# Designing a minibinder for a polymerase beta domain protein

The target is a polymerase beta domain protein from Candidatus Gottesmanbacteria, and the starting design is an 82-residue helical minibinder. All structures and binding outcomes here come from computation, not measurement.

Target sequence: MIPSIPLNVQAVVDQIITNYKPQRIILFGSHAEGHATPDSDYDLFMVKDTSGTITKRQYDVWKSITNWSIPFDFIVYTPEEVTQAKNEGSWFMNHIETKGKILYAN

Starting design: QLDNLSDEDKAFAYLNALYYDLKRIAKSGDLSDDEFNKLFKAIYEKYKDIIDIVEQDEDLKEFVKYLFKSAYLKWLKRKARQ

Backbone model:
């Protein structure tokens, strides 16, 4: 079963696509796995050729969104970081690829 | 606004540490209201100097508020579930 996302979540995803322009957006965590509770956050993994710390990348995503009221967790890897994580057998990258749901790919 | 990229890079190194401290206490399901408020205030005081600097930029000011608000809401939701 493909999980549906609320209209206000889709609106945020659409703003990220338009303003931040990542190469890929993948929903992961409890909402992707179908066991989310009312207190579960929306976890978004993204691929974009960028730089800086995790928080700098989160800021750049956050800045691309307008009129928002929903807390998200954003994680942004570069394409090189994705490749390196796969080559190293990263548990996190394996989790994203096996349990994640693609919301956008350019 | 920060005056150059080096100052921004330094700010985000500290904000990265702040983010992880906030994430840690937001996931602590066993904290009382008083214990959480004490830890929350302690985190604010730990990072106060960098917060004061970044709040000169309105976008960074709102982002810092978002980090704290997000942690508080996460903790409230976890506590209410108990």
């Amino acid at each position: 079963m493909i999980p549906s996302i609320p209209l206000n979540v889709q609106a945020v995803v659409d703003q990220i696509i338009t303003n931040y322009k990542p190469q890929r957006i993948i929903l992961f965590g409890s909402h992707a796995e179908g066991h989310a509770t009312p207190d579960s956050d929306y976890d978004l993994f993204m691929v974009k050729d960028t730089s800086g710390t995790i928080t700098k990348r989160q800021y750049d995503v956050w800045k691309s969104i307008t009129n928002w009221s929903i807390p998200f967790d954003f994680i942004v890897y570069t394409p090189e970081e994705v490749t390196q994580a796969k080559n190293e057998g990263s548990w996190f990258m394996n989790h994203i690829e096996t349990k994640g749901k693609i919301l956008y790919a350019n | 606004q920060l005056d150059n990229l080096s100052d921004e890079d330094k700010a985000f190194a500290y904000l990265n540490a702040l983010y992880y401290d906030l994430k840690r206490i937001a996931k602590s399901g066993d904290l009382s209201d008083d214990e959480f408020n004490k830890l929350f205030k302690a985190i604010y005081e730990k990072y106060k100097d960098i917060i004061d600097i970044v709040e000169q930029d309105e976008d960074l000011k709102e982002f810092v508020k978002y980090l704290f608000k997000s942690a508080y809401l996460k903790w409230l939701k976890r506590k209410a579930r108990q």

The binder's first and third helices lie against the target helix running from Ile54 to Lys63. Farther along the binder's third helix, basic side chains meet the target's Asp39, Asp41 and Asp73.

## Along the target helix

Q: Does changing binder Phe63 to Thr improve binding?

A: No, a large regression is predicted. The ring rests against target Thr55, Gln58, Tyr59 and Trp62, whereas the threonine candidate cannot be placed reliably. A small polar side chain probably leaves this surface uncovered.

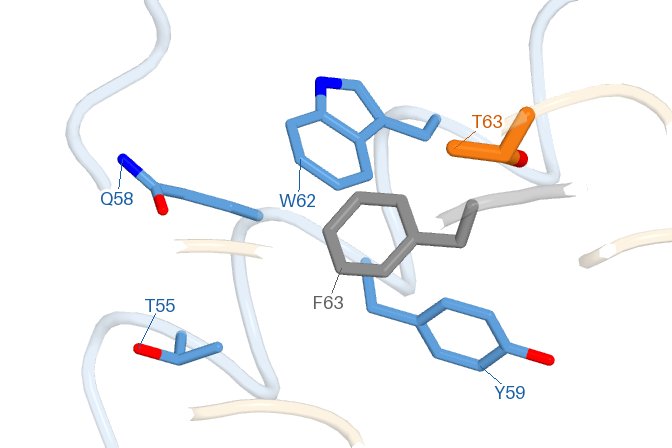
Phe63 to Thr near target Thr55, Gln58, Tyr59 and Trp62, with the old side chain gray, the new one orange and target residues blue. Dashes in these pictures mark polar contacts in a single prediction; the text counts only contacts that most of the models share.

Q: Does binder Glu62 to Phe undermine the starting design?

A: Yes, predicted binding weakens. Glutamate lies against target Trp62, and a ring might seem a natural partner for tryptophan, but the model settles on no arrangement. The contacts leave the reason open.

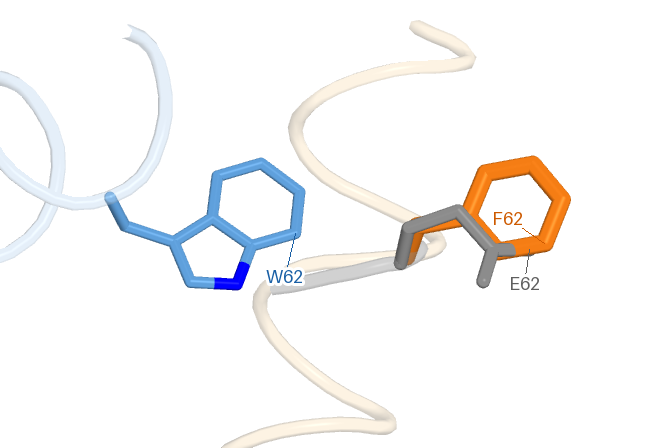
Glu62 to Phe beside target Trp62.

Q: What is the verdict on binder Phe12 to Leu, Tyr19 to Trp, Asp57 to Pro and Leu60 to Ala together?

A: Unfavourable; predicted binding drops sharply. Originally, Phe12 covers target Thr55, Lys56 and Tyr59, Tyr19 hydrogen-bonds to target Gln58, Leu60 leans on target Tyr59, and Asp57 grazes it. The candidate's placement is uncertain. Thinner packing around that tyrosine could contribute, but no substitution is isolated.

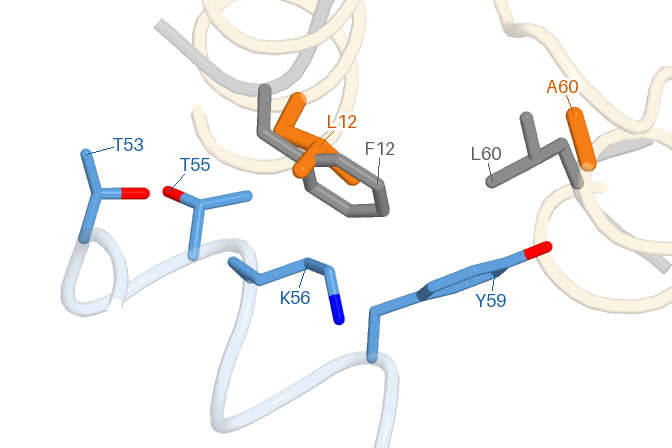
Phe12 to Leu and Leu60 to Ala near target Thr55, Lys56 and Tyr59.

Q: Does binder Phe63 to Trp lose or gain affinity?

A: It loses predicted affinity, though less than threonine does. Phenylalanine's fit against the target helix gives way to an uncertain pose. The site seems to favor an aromatic ring of limited size.

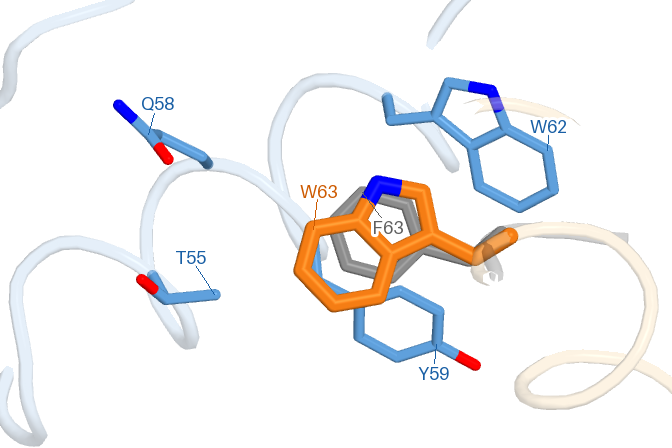
Phe63 to Trp near target Thr55, Gln58, Tyr59 and Trp62.

Q: Does binder Phe12 to Glu affect binding?

A: It seems to: predicted binding weakens greatly. Glutamate could in principle pair with target Lys56, but no dependable complex emerges. A charge is probably a poor substitute for a ring covering target Thr55 and Tyr59.

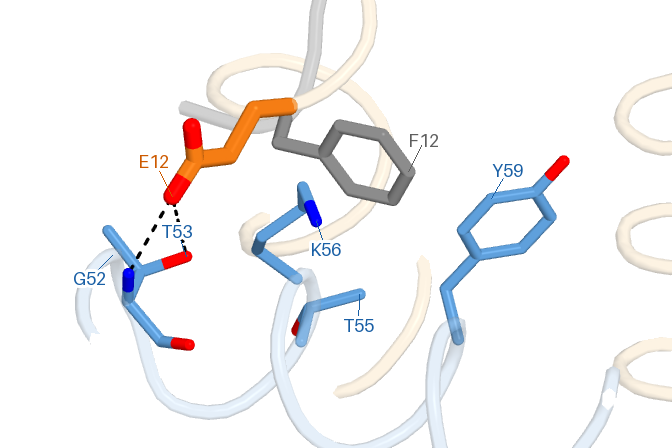
Phe12 to Glu near target Thr55, Lys56 and Tyr59.

Q: How would binder Asn16 to Asp change the interaction?

A: It would strengthen it, the model predicts, and this becomes the best design so far. Aspartate keeps asparagine's hydrogen bonds to target Thr55 and also bonds to target Thr53. Binder Tyr20 gains contact with target Ile54, while binder Asp59 loses packing against target Lys63. A negative charge plausibly suits the start of the target helix, where backbone NH groups need partners.

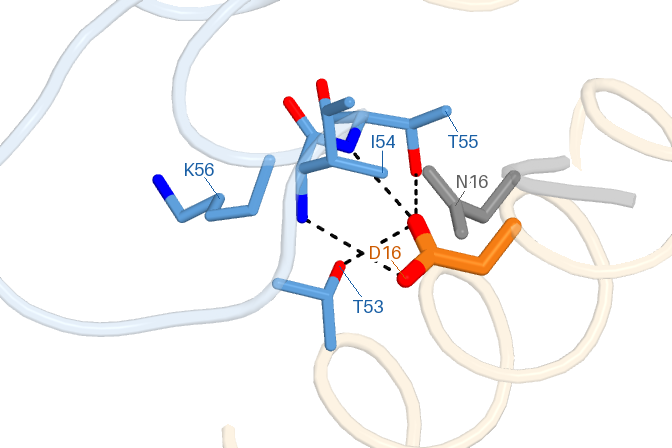
Asn16 to Asp near target Thr53, Ile54 and Thr55.

## The acidic patch and the helix faces

Q: Do binder Leu2 to Phe, Ala17 to Tyr, Ser28 to Gln and Ser70 to Arg improve binding?

A: Yes, an improvement is predicted, and all four are carried forward. None of the old side chains holds a steady contact. Of the new ones, only Arg70 does, forming a salt bridge with target Asp73 and a hydrogen bond to the backbone of target Phe72. Charge matching is a plausible explanation, though arginine is not tested alone.

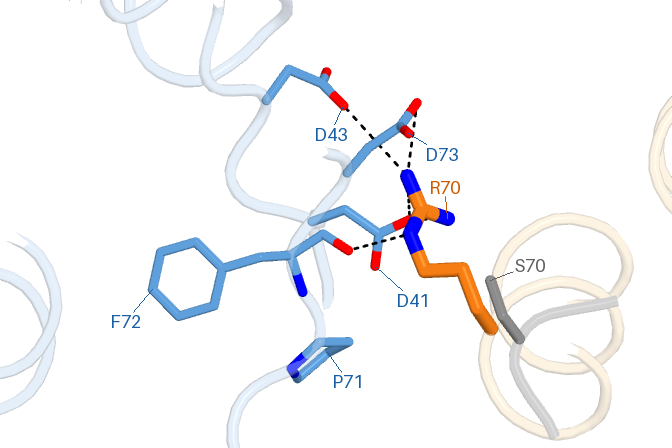
Ser70 to Arg near target Asp41, Phe72 and Asp73.

Q: Does binder Leu15 to Ala undermine the best design so far?

A: No, it builds on it in the prediction and is kept. Leucine only brushes target Thr55, while alanine sits against it. Binder Tyr19 regains its hydrogen bond to target Gln58, although binder Phe12 and Asp16 give up some contact with that threonine. The smaller side chain may let the helices settle closer.

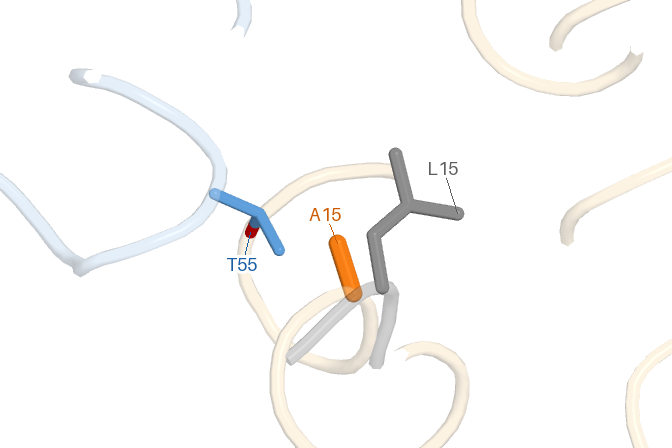
Leu15 to Ala beside target Thr55.

Q: What is the verdict on binder Leu73 to Gln?

A: Neutral; predicted binding is about flat, so leucine stays. Neither side chain touches the target steadily, which probably explains the indifference.

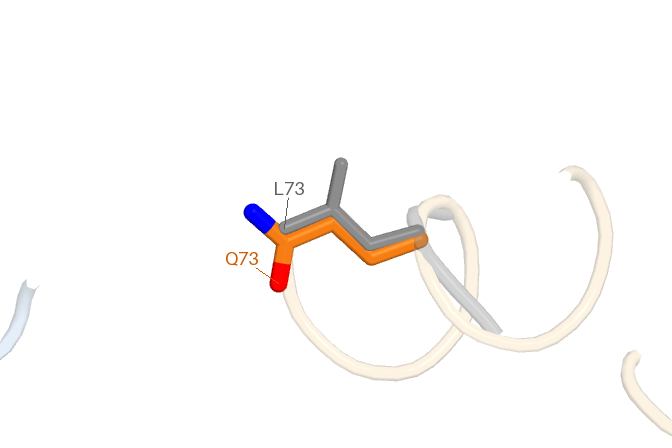
Leu73 to Gln, with no target residue close enough to draw.

Q: Do binder Tyr47 to Asn, Lys48 to Gln and Leu60 to Lys lose or gain affinity?

A: They lose much predicted affinity. Positions 47 and 48, on the binder's second helix, have no lasting target contact, while Leu60 meets target Tyr59. The candidate finds no clear pose. Charging a hydrophobic contact could be responsible, as could disturbing the binder's fold.

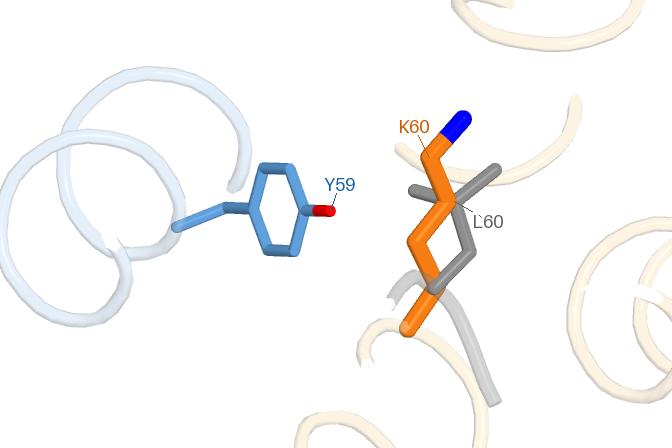
Leu60 to Lys beside target Tyr59.

Q: Do binder Ala15 to Ile, Tyr20 to Arg, Leu67 to Lys and Lys77 to Arg affect binding?

A: They seem to: predicted binding falls steeply. Ile15 still touches target Thr55, and Lys67 gains a hydrogen bond to target Gln58. However, position 20 leaves target Ile54, and position 77 keeps target Asp39 but loses its salt bridge to target Asp41. Binder Asp16 also loses hydrogen bonds, perhaps through crowding by isoleucine, though the blame cannot be assigned.

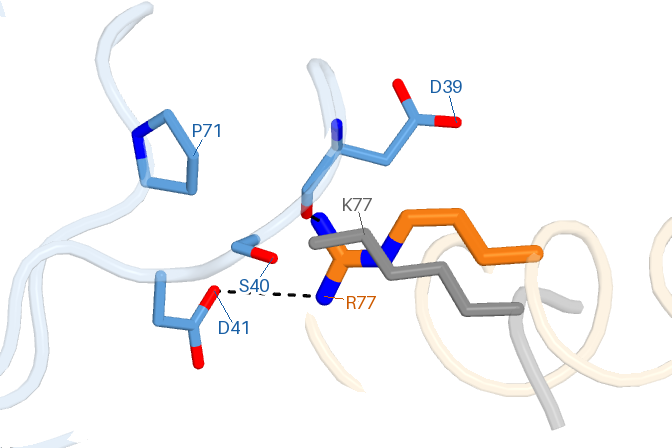
Lys77 to Arg near target Asp39 and Asp41.

## Around target Lys56 and Gln58

Q: How would binder Glu8 to Arg change the interaction?

A: It would weaken it, by prediction. Glutamate forms a salt bridge with target Lys56, whereas arginine merely skims target Tyr59. Losing that pairing is a likely cost.

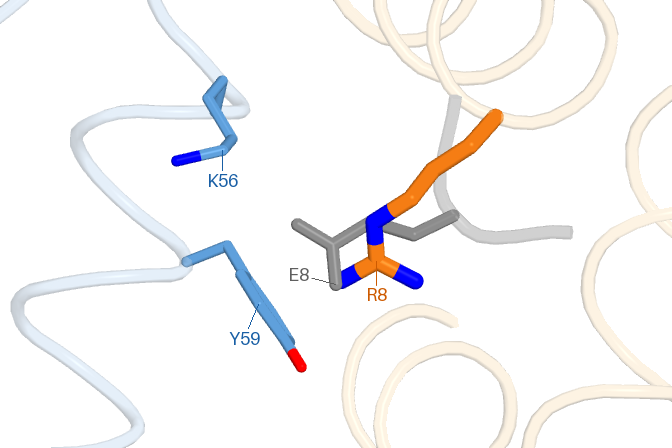
Glu8 to Arg near target Lys56 and Tyr59.

Q: Does binder Leu67 to Ala improve binding?

A: No, the predicted regression is large. Leucine hardly reaches target Gln58, yet with alanine the binding arrangement becomes uncertain. So faint a contact does not explain this; leucine may instead support the binder's own helix packing.

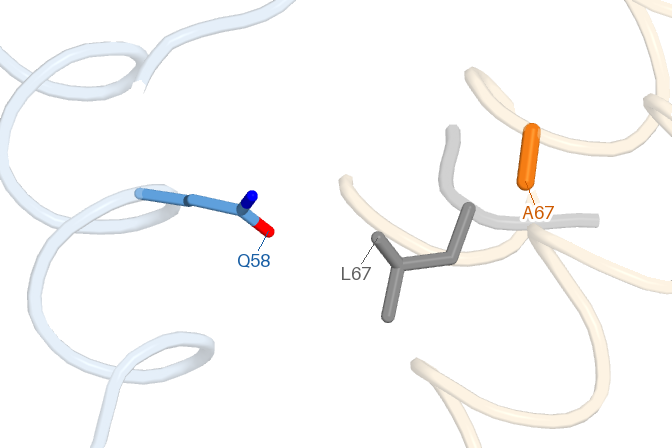
Leu67 to Ala beside target Gln58.

Q: Does binder Glu8 to Asn undermine the best design so far?

A: Yes, predicted binding declines. The salt bridge to target Lys56 disappears, and a new hydrogen bond from the backbone of binder Phe12 to target Thr53 apparently does not compensate. Since a neutral replacement also suffers, the negative charge itself seems useful.

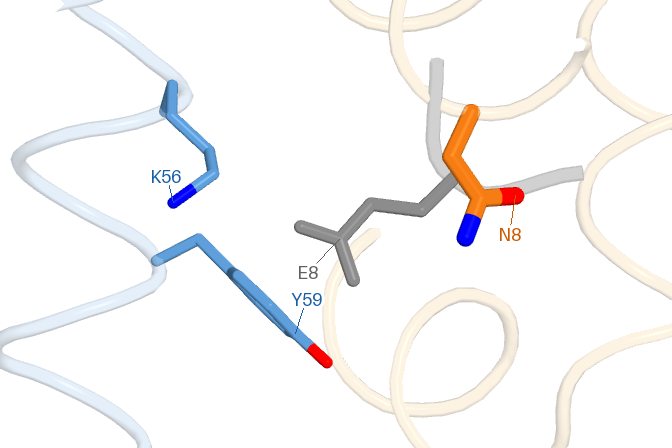
Glu8 to Asn near target Lys56 and Tyr59.

## The threonines and the third helix

Q: What is the verdict on binder Ala11 to Ile, Ala13 to Val and Tyr20 to Glu?

A: Favourable; predicted binding rises, and all three are kept. Position 11 stays clear of the target, Val13 just reaches target Thr53, and position 20 gives up target Ile54. Binder Glu8 loses its salt bridge, but the backbone of binder Phe12 gains hydrogen bonds to target Thr53 and Thr55, and that of binder Asp16 to Thr55. The first helix may be better seated, though no single substitution can take the credit.

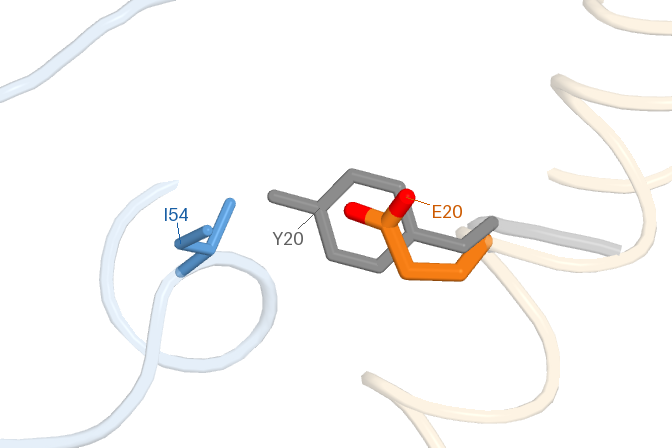
Tyr20 to Glu beside target Ile54.

Q: Do binder Glu8 to Gln, Phe12 to Ala and Asp16 to Phe lose or gain affinity?

A: They lose predicted affinity heavily. Glu8 now scarcely touches target Lys56, but Phe12 supplies broad packing and Asp16 hydrogen-bonds along target Thr53 to Thr55. Removing both the ring and the carboxylate probably explains why no convincing pose remains.

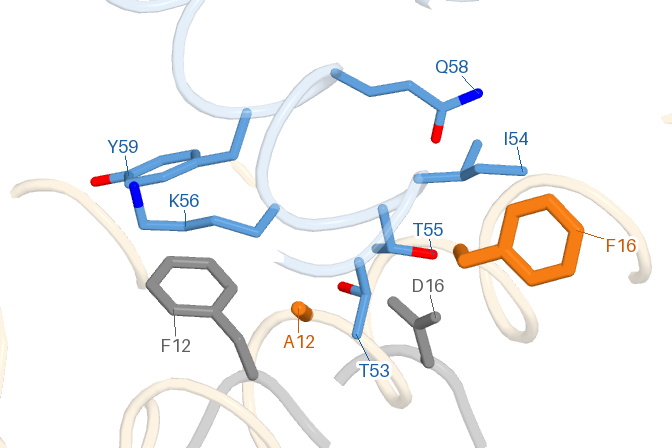
Phe12 to Ala and Asp16 to Phe near target Thr53, Thr55 and Tyr59.

Q: Do binder Asp16 to Asn, Asp59 to Trp and Phe63 to Val affect binding?

A: They seem to: predicted binding is far weaker, with no trustworthy placement. The candidate reverses the earlier gain at position 16, removes the charge pairing with target Lys63, and shrinks the side chain against target Gln58, Tyr59 and Trp62. Each could contribute.

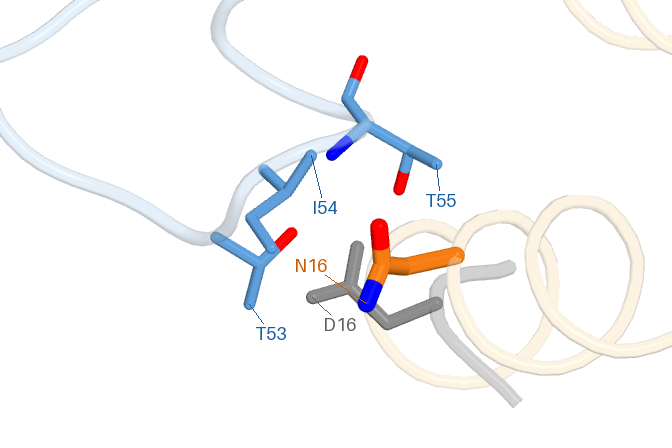
Asp16 to Asn near target Thr53, Ile54 and Thr55, with the variant laid onto the earlier design's pose.

Q: How would binder Glu62 to Leu, Phe63 to Lys and Lys77 to Arg change the interaction?

A: They would weaken it greatly, the model predicts. Beforehand, Glu62 and Phe63 both touch target Trp62, and Lys77 engages target Asp39 and Asp41; afterwards the pose is unresolved. Replacing the ring with a charge is a likely cause, given the other results at position 63, but it is not isolated.

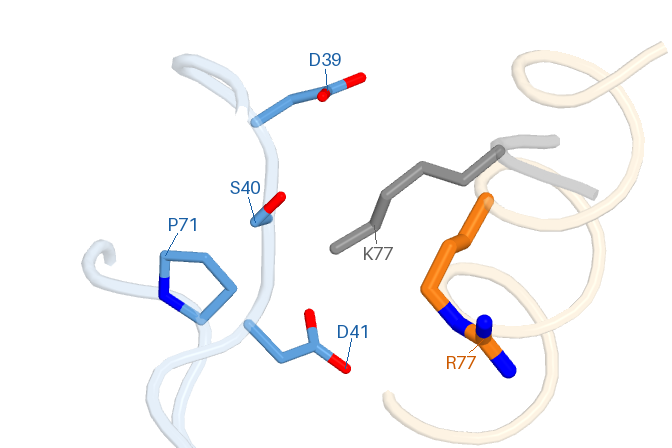
Lys77 to Arg near target Asp39 and Asp41, with the variant laid onto the earlier design's pose.

## What the target wants

The best design overall carries Leu2 to Phe, Ala11 to Ile, Ala13 to Val, Leu15 to Ala, Asn16 to Asp, Ala17 to Tyr, Tyr20 to Glu, Ser28 to Gln and Ser70 to Arg. It is predicted to bind far better than the starting design, with a confidently modelled interface.

Final design: QFDNLSDEDKIFVYADYLYEDLKRIAKQGDLSDDEFNKLFKAIYEKYKDIIDIVEQDEDLKEFVKYLFKRAYLKWLKRKARQ

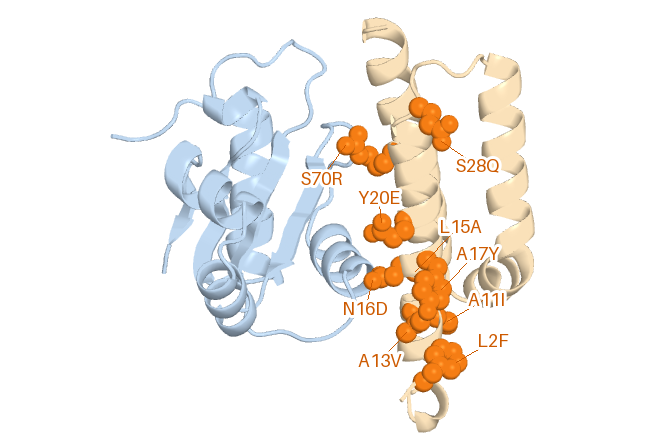
The whole final complex, with the target pale blue, the binder pale orange and side chains that differ from the start as orange spheres.

The predictions favor phenylalanine at binder positions 12 and 63, packing around target Tyr59, with Leu60 alongside. At the start of the target helix, they favor a hydrogen-bonding aspartate at binder position 16 and a small alanine at 15.

In the final model, binder Tyr19 bonds to target Gln58, binder Asp59 pairs with target Lys63, and binder Glu62 and Tyr66 rest against target Trp62. Binder Arg70, Lys74 and Lys77 supply positive charge to the target's acidic patch, though their individual contributions are untested.

The predictions argue against charging Phe12, shrinking or enlarging Phe63, putting a ring in place of Glu62, or trimming Leu67. They also discourage removing the negative charge at binder position 8, at least while it pairs with target Lys56.